# Mutating a nanobody against a bacterial transcriptional regulator

The target is a DNA-binding transcriptional regulator from Pseudomonadota.

Target sequence: MKRRHIEPEVDSDRAERLLCEALLALRSVEEMRAFLADLCTPAERESMRDRWSVVPHLLGGEPYWQIHEATAVSITTIGRVARSLEQGAGGYALAAARMQAKPRTARASGKRARGAAS

Starting nanobody, numbered sequentially rather than by an antibody scheme: QLQLVESGGGLVQAGGSLRLSCTASGSTTAMGWFRQGPGKEREFVAYIKVARGITYYADSVKGRFTISRDNAKNTLYLQMNSLKSEDTAVYYCAAVFTRDRITLVWGKGTRVTVSS

Modelled complex:
């Protein structure tokens, strides 16, 4: 007769789901910044900021050299983000589309270098 | 030219069904639906990552709406069942094109009105 309630190991998918639930429990930018400060090293946070900053530029059709000049992010990192947009799970594009769909406050992030054709 | 053409919007009674279509002019890696109801912000509805077939749904539509894609025709579908008055909105197709450059493009929208 088995009376165990302790899993020998939480698999990686369940562990990742639990982390996502914690992130979704946060209610503001301030709370999110605090959580990321606890969760990540300064270098990990910088890498995450760099990767995200590139996403809107790529989705606007900008070439890598222009994105590099605008963001100071390395061409290698820009290429990794582009491959994720092309071959990844779709999370970047979903987040970007949600942000474009909503009005922003007066502190909207940077402007694209030029208007893209539709 | 990068284009998304939506169709299938219309008037339907609560409890009814409607199917939206969106045809892309070229290769896409992801496609999805957003909607904007009267006096509301545009909100996410459903999304599909083309290569992997991974789907995402807003909580408000889970179990009622089904997103799918005909890869041969570059056409995205949204089957909307058990429609409610809260589903009344302009529905926008969005897609990430990948030919020469990655680009997020929005369609012009198709109106869905659910009468009670």
């Amino acid at each position: 007769m088995k009376r165990r309630h302790i899993e020998p190991e939480v698999d990686s998918d369940r562990a990742e789901r639990l982390l996502c639930e914690a992130l979704l429990a946060l209610r503001s930018v301030e709370e999110m910044r605090a959580f990321l400060a606890d969760l990540c090293t300064p270098a990990e946070r910088e890498s995450m900021r760099d990767r995200w900053s590139v996403v809107p530029h790529l989705l606007g059709g900008e070439p890598y050299w222009q994105i590099h000049e605008a963001t100071a992010v390395s061409i290698t990192t820009i290429g990794r983000v582009a491959r994720s947009l092309e071959q990844g799970a779709g999370g970047y594009a979903l987040a970007a589309a949600r942000m474009q769909a909503k009005p922003r406050t007066a502190r909207a992030s940077g402007k694209r270098a030029r208007g893209a054709a539709s | 030219q990068l284009q998304l053409v939506e169709s299938g919007g219309g008037l339907v009674q609560a409890g009814g069904s409607l199917r939206l279509s969106c045809t892309a002019s070229g290769s896409t890696t992801a496609m999805g639906w957003f909607r904007q109801g009267p006096g509301k912000e545009r909100e996410f509805v459903a999304y599909i990552k083309v290569a992997r077939g991974i789907t995402y749904y807003a909580d408000s539509v889970k179990g009622r709406f089904t997103i799918s894609r005909d890869n041969a025709k570059n056409t995205l579908y949204l089957q909307m069942n058990s429609l409610k008055s809260e589903d009344t909105a302009v529905y926008y197709c969005a897609a990430v094109f990948t030919r020469d450059r990655i680009t997020l493009v929005w369609g012009k929208g198709t109106r869905v009105t659910v009468s009670s």

Every structure and binding outcome here is a computed prediction, with no laboratory measurement behind it.

## 1. Does Leu104Phe make the binder–target association less stable?

Prediction: Yes, far less stable.

Leu104 sits in CDR3, the nanobody's third binding loop. Its backbone hydrogen-bonds to that of target Leu59, and it packs against target Leu59 and Ala97. With phenylalanine, no reliable bound arrangement emerges. The ring is still hydrophobic, so its size or shape may be the problem. The starting design remains the parent, the design on which the next mutation is made.

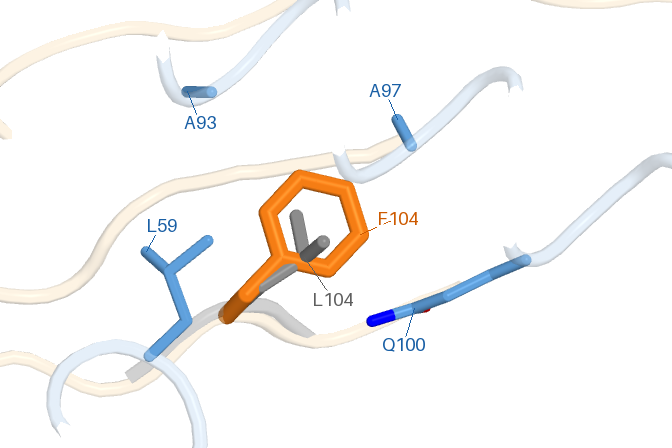
Leu104Phe, with the old side chain in gray, the new one in orange, and target Leu59, Ala93, Ala97 and Gln100 in blue. Here and below, any dashes link polar atoms that lie close in one sampled model; a bond that most other predictions lack is treated as absent in the text.

## 2. Is the Leu104Gly candidate a stronger binder?

Prediction: No, it's a much weaker binder.

Glycine removes the side chain that lies against target Leu59 and Ala97, and the nanobody can no longer be placed with confidence. It probably leaves a gap and loosens the backbone that pairs with target Leu59.

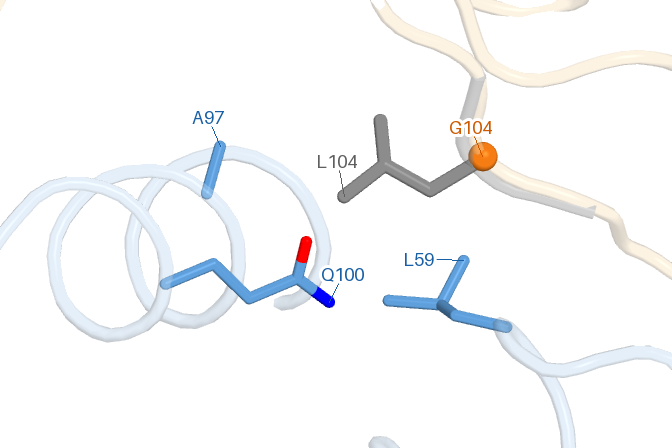
Leu104Gly laid onto the parent's pose, near target Leu59, Ala97 and Gln100.

## 3. How does Ile102Val affect binding to the target?

Prediction: Unfavourably; binding suffers greatly.

Ile102, also in CDR3, makes a backbone-to-backbone hydrogen bond with target Gly61 and nestles against Ala82, Leu85 and Glu86 on a target helix. Valine is just one carbon smaller, yet the candidate has no convincing docked position. The site seems to need isoleucine's full reach.

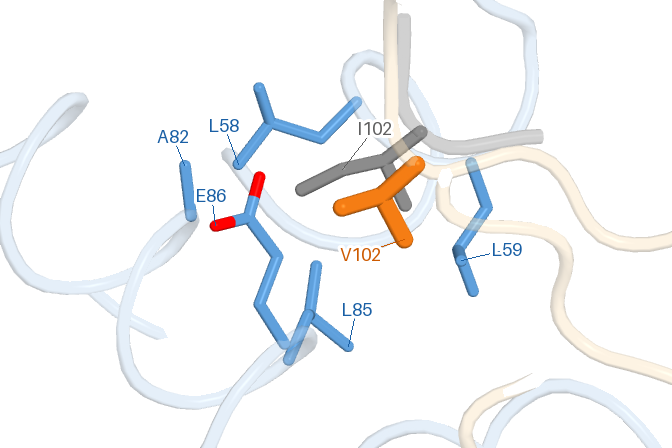
Ile102Val among target Leu58, Leu59, Ala82, Leu85 and Glu86.

## 4. Which binds more tightly, the Leu104Pro candidate or the parent?

Prediction: The parent, by a wide margin.

Proline has no backbone NH to donate, and its ring restricts the chain's shape. Either could disrupt leucine's backbone pairing with target Leu59, though the modelled complex is too uncertain to show what happens.

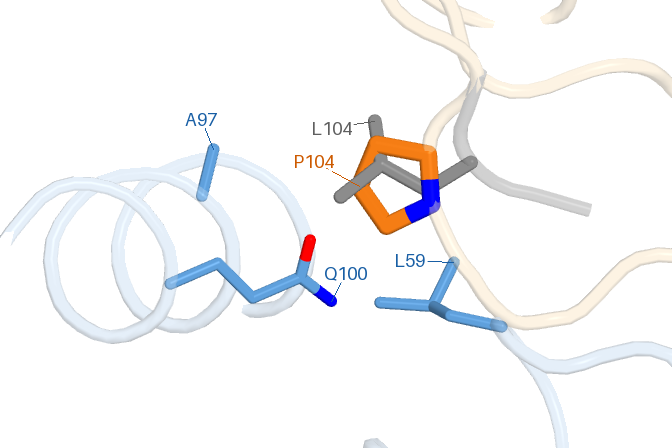
Leu104Pro superimposed on the parent's pose, with target Leu59, Ala97 and Gln100.

## 5. Is binding gained or reduced with Ile54Val?

Prediction: Neither; it's essentially unchanged.

At this position in CDR2, the second binding loop, neither isoleucine nor valine keeps steady contact with the target, which may be why the trim is tolerated. Binder Arg52 loses its hydrogen bond to the backbone of target Gln87 at no apparent cost. The mutation is not kept.

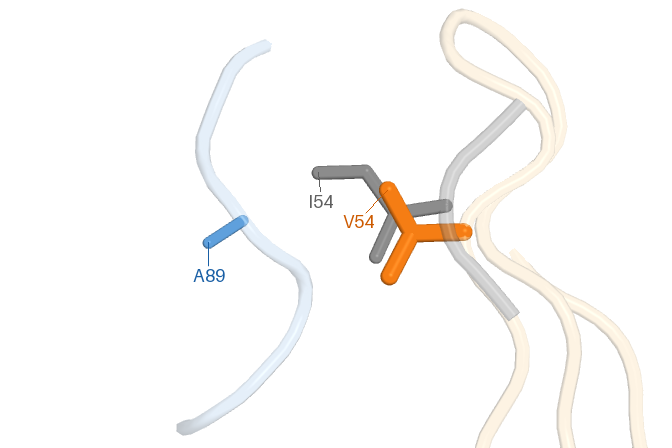
Ile54Val shown with target Ala89.

## 6. Is Ile102Lys an upgrade?

Prediction: No, a major downgrade.

Isoleucine's packing against target Ala82, Leu85 and Glu86 gives way to a poorly defined complex. Lysine might look like a partner for that glutamate, but burying a charge in these largely nonpolar surroundings probably costs more than a salt bridge could repay.

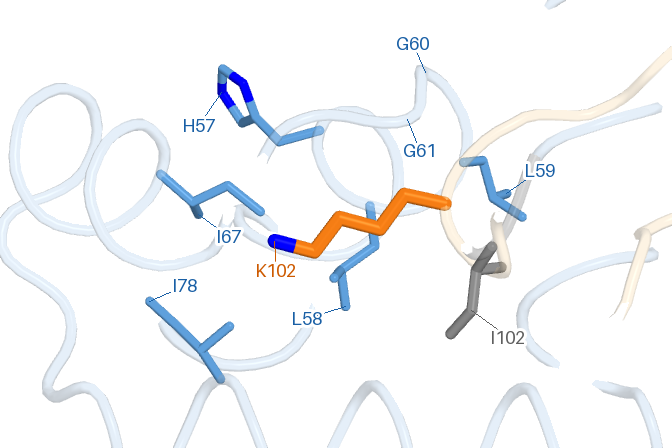
Ile102Lys laid onto the parent's pose, near target His57, Leu58, Leu59, Ile67 and Ile78.

## 7. Does Arg101Leu make the association less stable?

Prediction: Yes, much less stable.

In CDR3, Arg101 lies against Gly61 and Pro63 of a target loop and hydrogen-bonds to the Gly61 backbone. Leucine is shorter and has no polar tip, and the candidate finds no dependable fit. This loop may favor a long, flexible side chain that is comfortable near water.

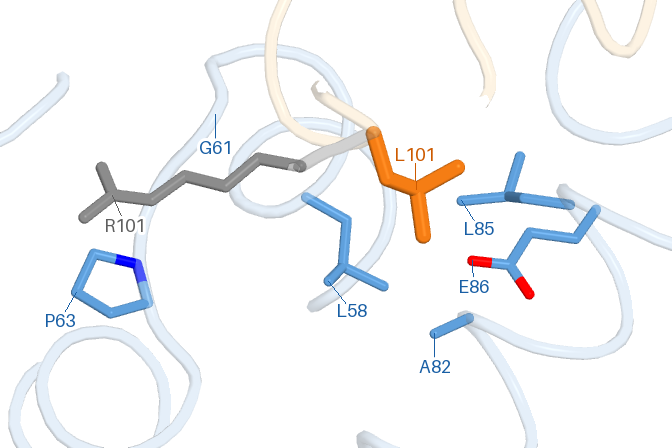
Arg101Leu overlaid on the parent's pose, with target residues including Gly61, Pro63 and Glu86.

## 8. Is the Ile102Trp candidate a stronger binder?

Prediction: No, it's far weaker.

Tryptophan's double ring is probably too large for the space isoleucine fills beside target Ala82 and Leu85, and no trustworthy binding mode results. Smaller, charged and bulkier replacements have now all fared badly here.

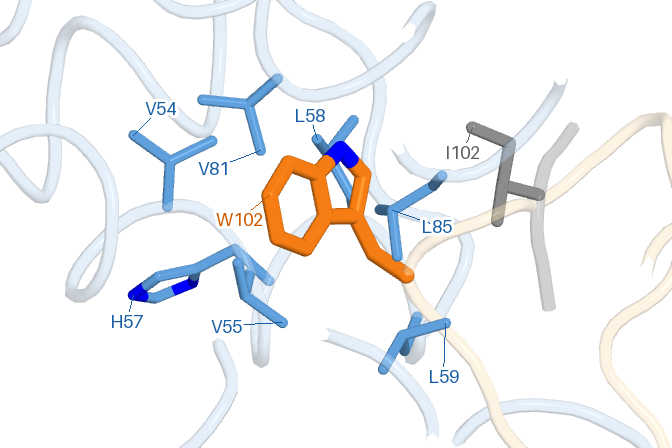
Ile102Trp laid onto the parent's pose, among target Val54, Val55, Leu58, Val81 and Leu85.

## 9. What effect does Thr29Ala have on binding?

Prediction: A favourable one; binding improves.

Thr29, in the first binding loop, hydrogen-bonds to the backbone of target Glu86. Alanine gives up that bond and simply rests against the same residue, while binder Arg52 loses its bond to target Gln87. A hydrogen bond has to repay the cost of stripping water from its partners, so a small nonpolar contact may be the better bargain here. This candidate becomes the parent.

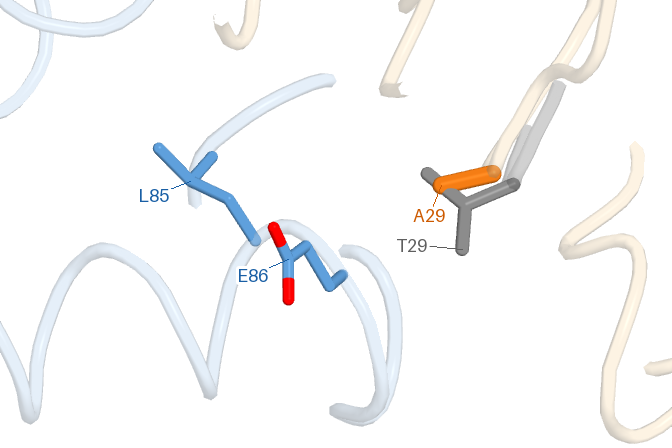
Thr29Ala beside target Leu85 and Glu86.

## 10. Which binds more tightly, the Ile102Leu candidate or the parent?

Prediction: The parent does.

In this parent, Ile102 contacts target Leu58 and Leu59 as well as Ala82, Leu85 and Glu86. Leucine keeps the latter group but loses Leu58, Leu59 and the backbone bond to target Gly61. Binder Lys49 also loses its hydrogen bond to target Leu85. The two side chains are the same size, so their different branching may shift how the loop sits.

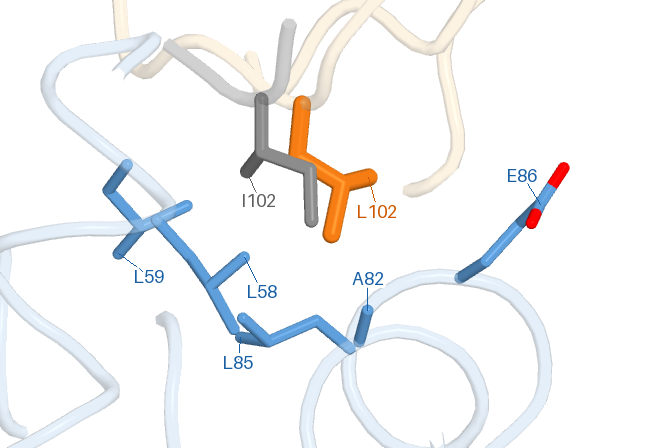
Ile102Leu with target Leu58, Leu59, Ala82, Leu85 and Glu86.

## 11. Is binding gained or reduced with Thr103Arg?

Prediction: Gained.

Thr103, in CDR3, only grazes target Leu58, Leu59 and Gly61. Arginine brushes the same residues plus Gly60, so the contacts don't explain the improvement. Thr103Arg joins Thr29Ala in the parent.

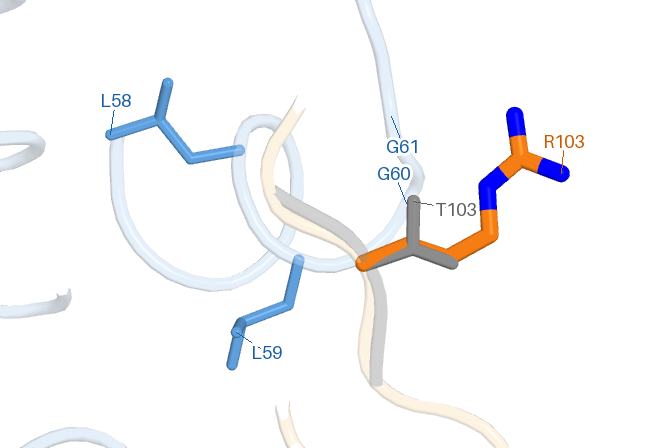
Thr103Arg alongside target Leu58, Leu59, Gly60 and Gly61.

## 12. Is Tyr47His an upgrade?

Prediction: No, a downgrade.

Tyr47, at the start of CDR2, hydrogen-bonds to the backbone of target Gly90 and presses against Gly90 and Leu94. Histidine retains only a glancing contact with Gly90. Its smaller, more polar ring probably can neither reach that backbone nor cover the leucine.

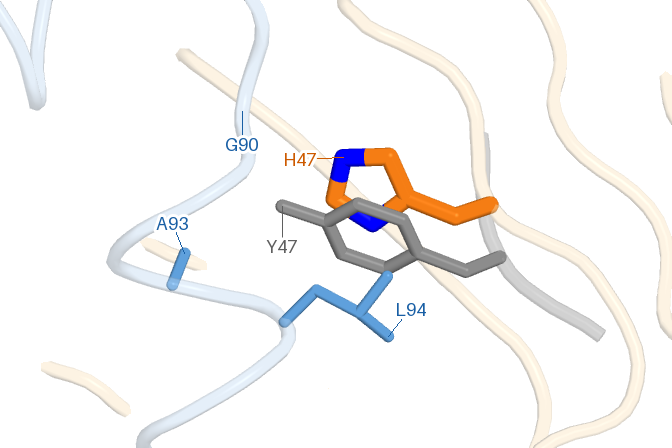
Tyr47His near target Gly90, Ala93 and Leu94.

## 13. Does Arg101Leu make the current parent's association less stable?

Prediction: Yes, far less stable again.

Here Arg101 leans on target Gly61 and Pro63 without its earlier hydrogen bond, yet leucine still leaves the binding mode unresolved. That suggests arginine's length or charge matters beyond that particular bond.

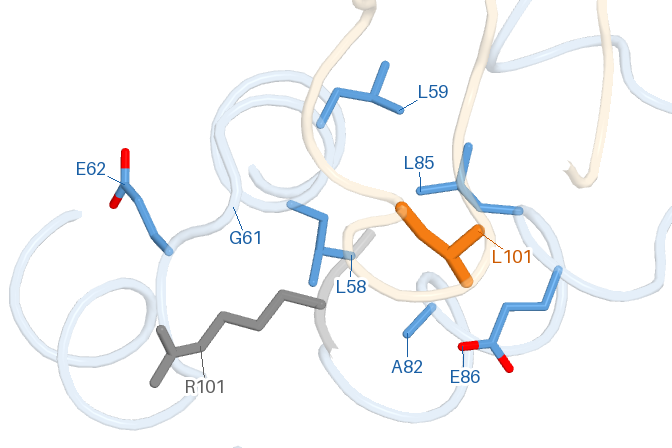
Arg101Leu superimposed on the parent's pose, with target residues including Gly61, Glu62 and Glu86.

## 14. Is the Lys49Ala candidate a stronger binder?

Prediction: Yes, much stronger.

Lys49, in CDR2, hydrogen-bonds to the backbones of target Leu85 and Glu86 and lies along the target's Gly88, Ala89 and Gly90. Alanine keeps only the Ala89 contact, and binder Thr98 loses touch with target Glu86.

The neighbours gain, however: binder Ala51, Arg52 and Ile54 now pack against target Gln87, Gly88 and Ala89, respectively. Removing the long, charged lysine plausibly lets CDR2 settle closer to the target. Lys49Ala is carried forward.

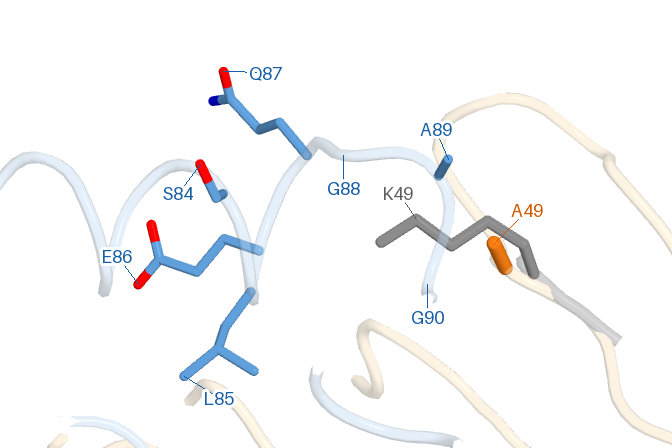
Lys49Ala beside the target stretch from Ser84 to Gly90.

## 15. How does Leu104Glu affect binding?

Prediction: Unfavourably; binding suffers severely.

Glutamate loses leucine's packing and backbone bond with target Leu59 and only skims target Ala97. Hydrogen bonds also disappear between binder Trp106 and target Gln100, and between binder Arg52 and target Gln87, a link this parent has regained. A negative charge on this hydrophobic patch probably unsettles the surrounding interface.

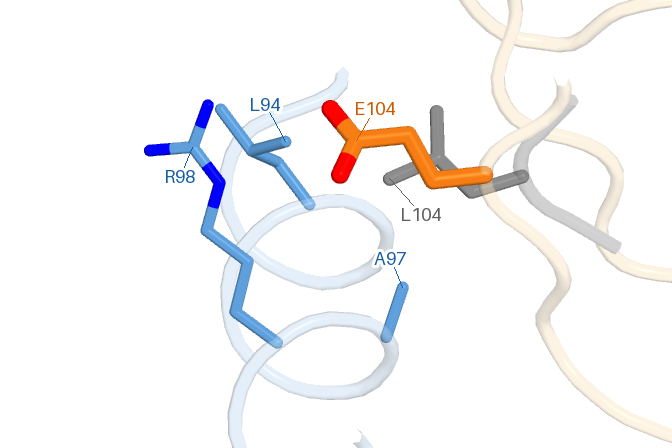
Leu104Glu with the parent laid onto the new pose, near target Leu94, Ala97 and Arg98.

## 16. Which binds more tightly, the current parent or its Ile102Leu variant?

Prediction: Neither; they look equivalent.

This time leucine preserves the backbone bond to target Gly61 and the packing against Leu58, Ala82, Leu85 and Glu86, losing only Leu59. Binder Arg103 also gains a hydrogen bond to the backbone of target Gly60. The mutations adopted since candidate 10 may help the loop accommodate leucine, but with no clear gain, the parent keeps isoleucine.

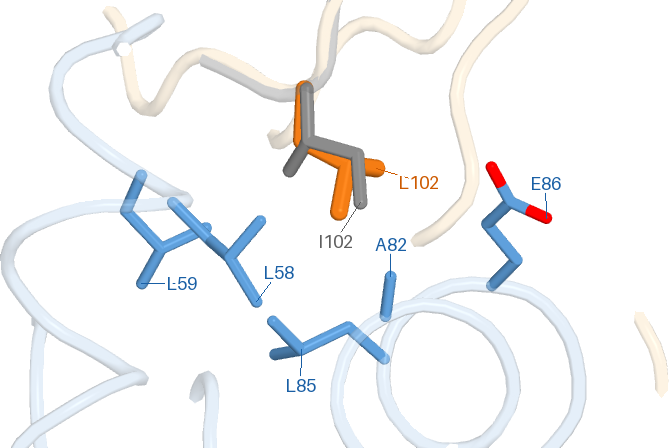
Ile102Leu among target Leu58, Leu59, Ala82, Leu85 and Glu86.

## What does this target want from a binder?

The best design is Thr29Ala/Lys49Ala/Thr103Arg. It has a confidently modelled interface and is predicted to bind far better than the starting nanobody.

Final sequence: QLQLVESGGGLVQAGGSLRLSCTASGSTAAMGWFRQGPGKEREFVAYIAVARGITYYADSVKGRFTISRDNAKNTLYLQMNSLKSEDTAVYYCAAVFTRDRIRLVWGKGTRVTVSS

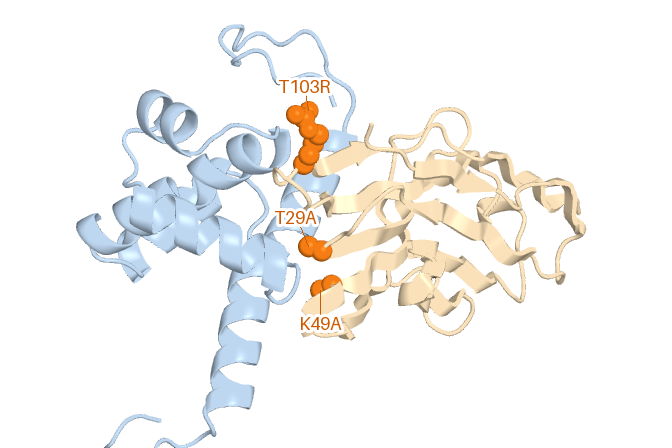
The final complex, with the target in pale blue, the binder in pale orange and the Thr29Ala/Lys49Ala/Thr103Arg side chains as orange spheres.

The predictions favor medium-sized aliphatic side chains at binder positions 102 and 104, on a backbone that pairs with target Gly61 and Leu59. At 102, isoleucine is the safest choice and leucine depends on context, while valine, lysine and tryptophan are best avoided. At 104, leucine far outperforms the aromatic, flexible, rigid and acidic replacements tried.

Around that core, they favor arginine over leucine at binder position 101, against target Gly61 and Pro63, and tyrosine over histidine at 47, against target Leu94. Arginine at 103 is expected to help, for unclear reasons. The binder's Phe34, Phe44 and Trp106 cover the target helix between Leu94 and Ala101, though no candidate tests them.

Facing target Glu86 to Gly90, the predictions favor small side chains. Alanine at binder positions 29 and 49 does better than the hydrogen-bonding residues it replaces, which suggests that a close fit here is worth more than any one polar contact.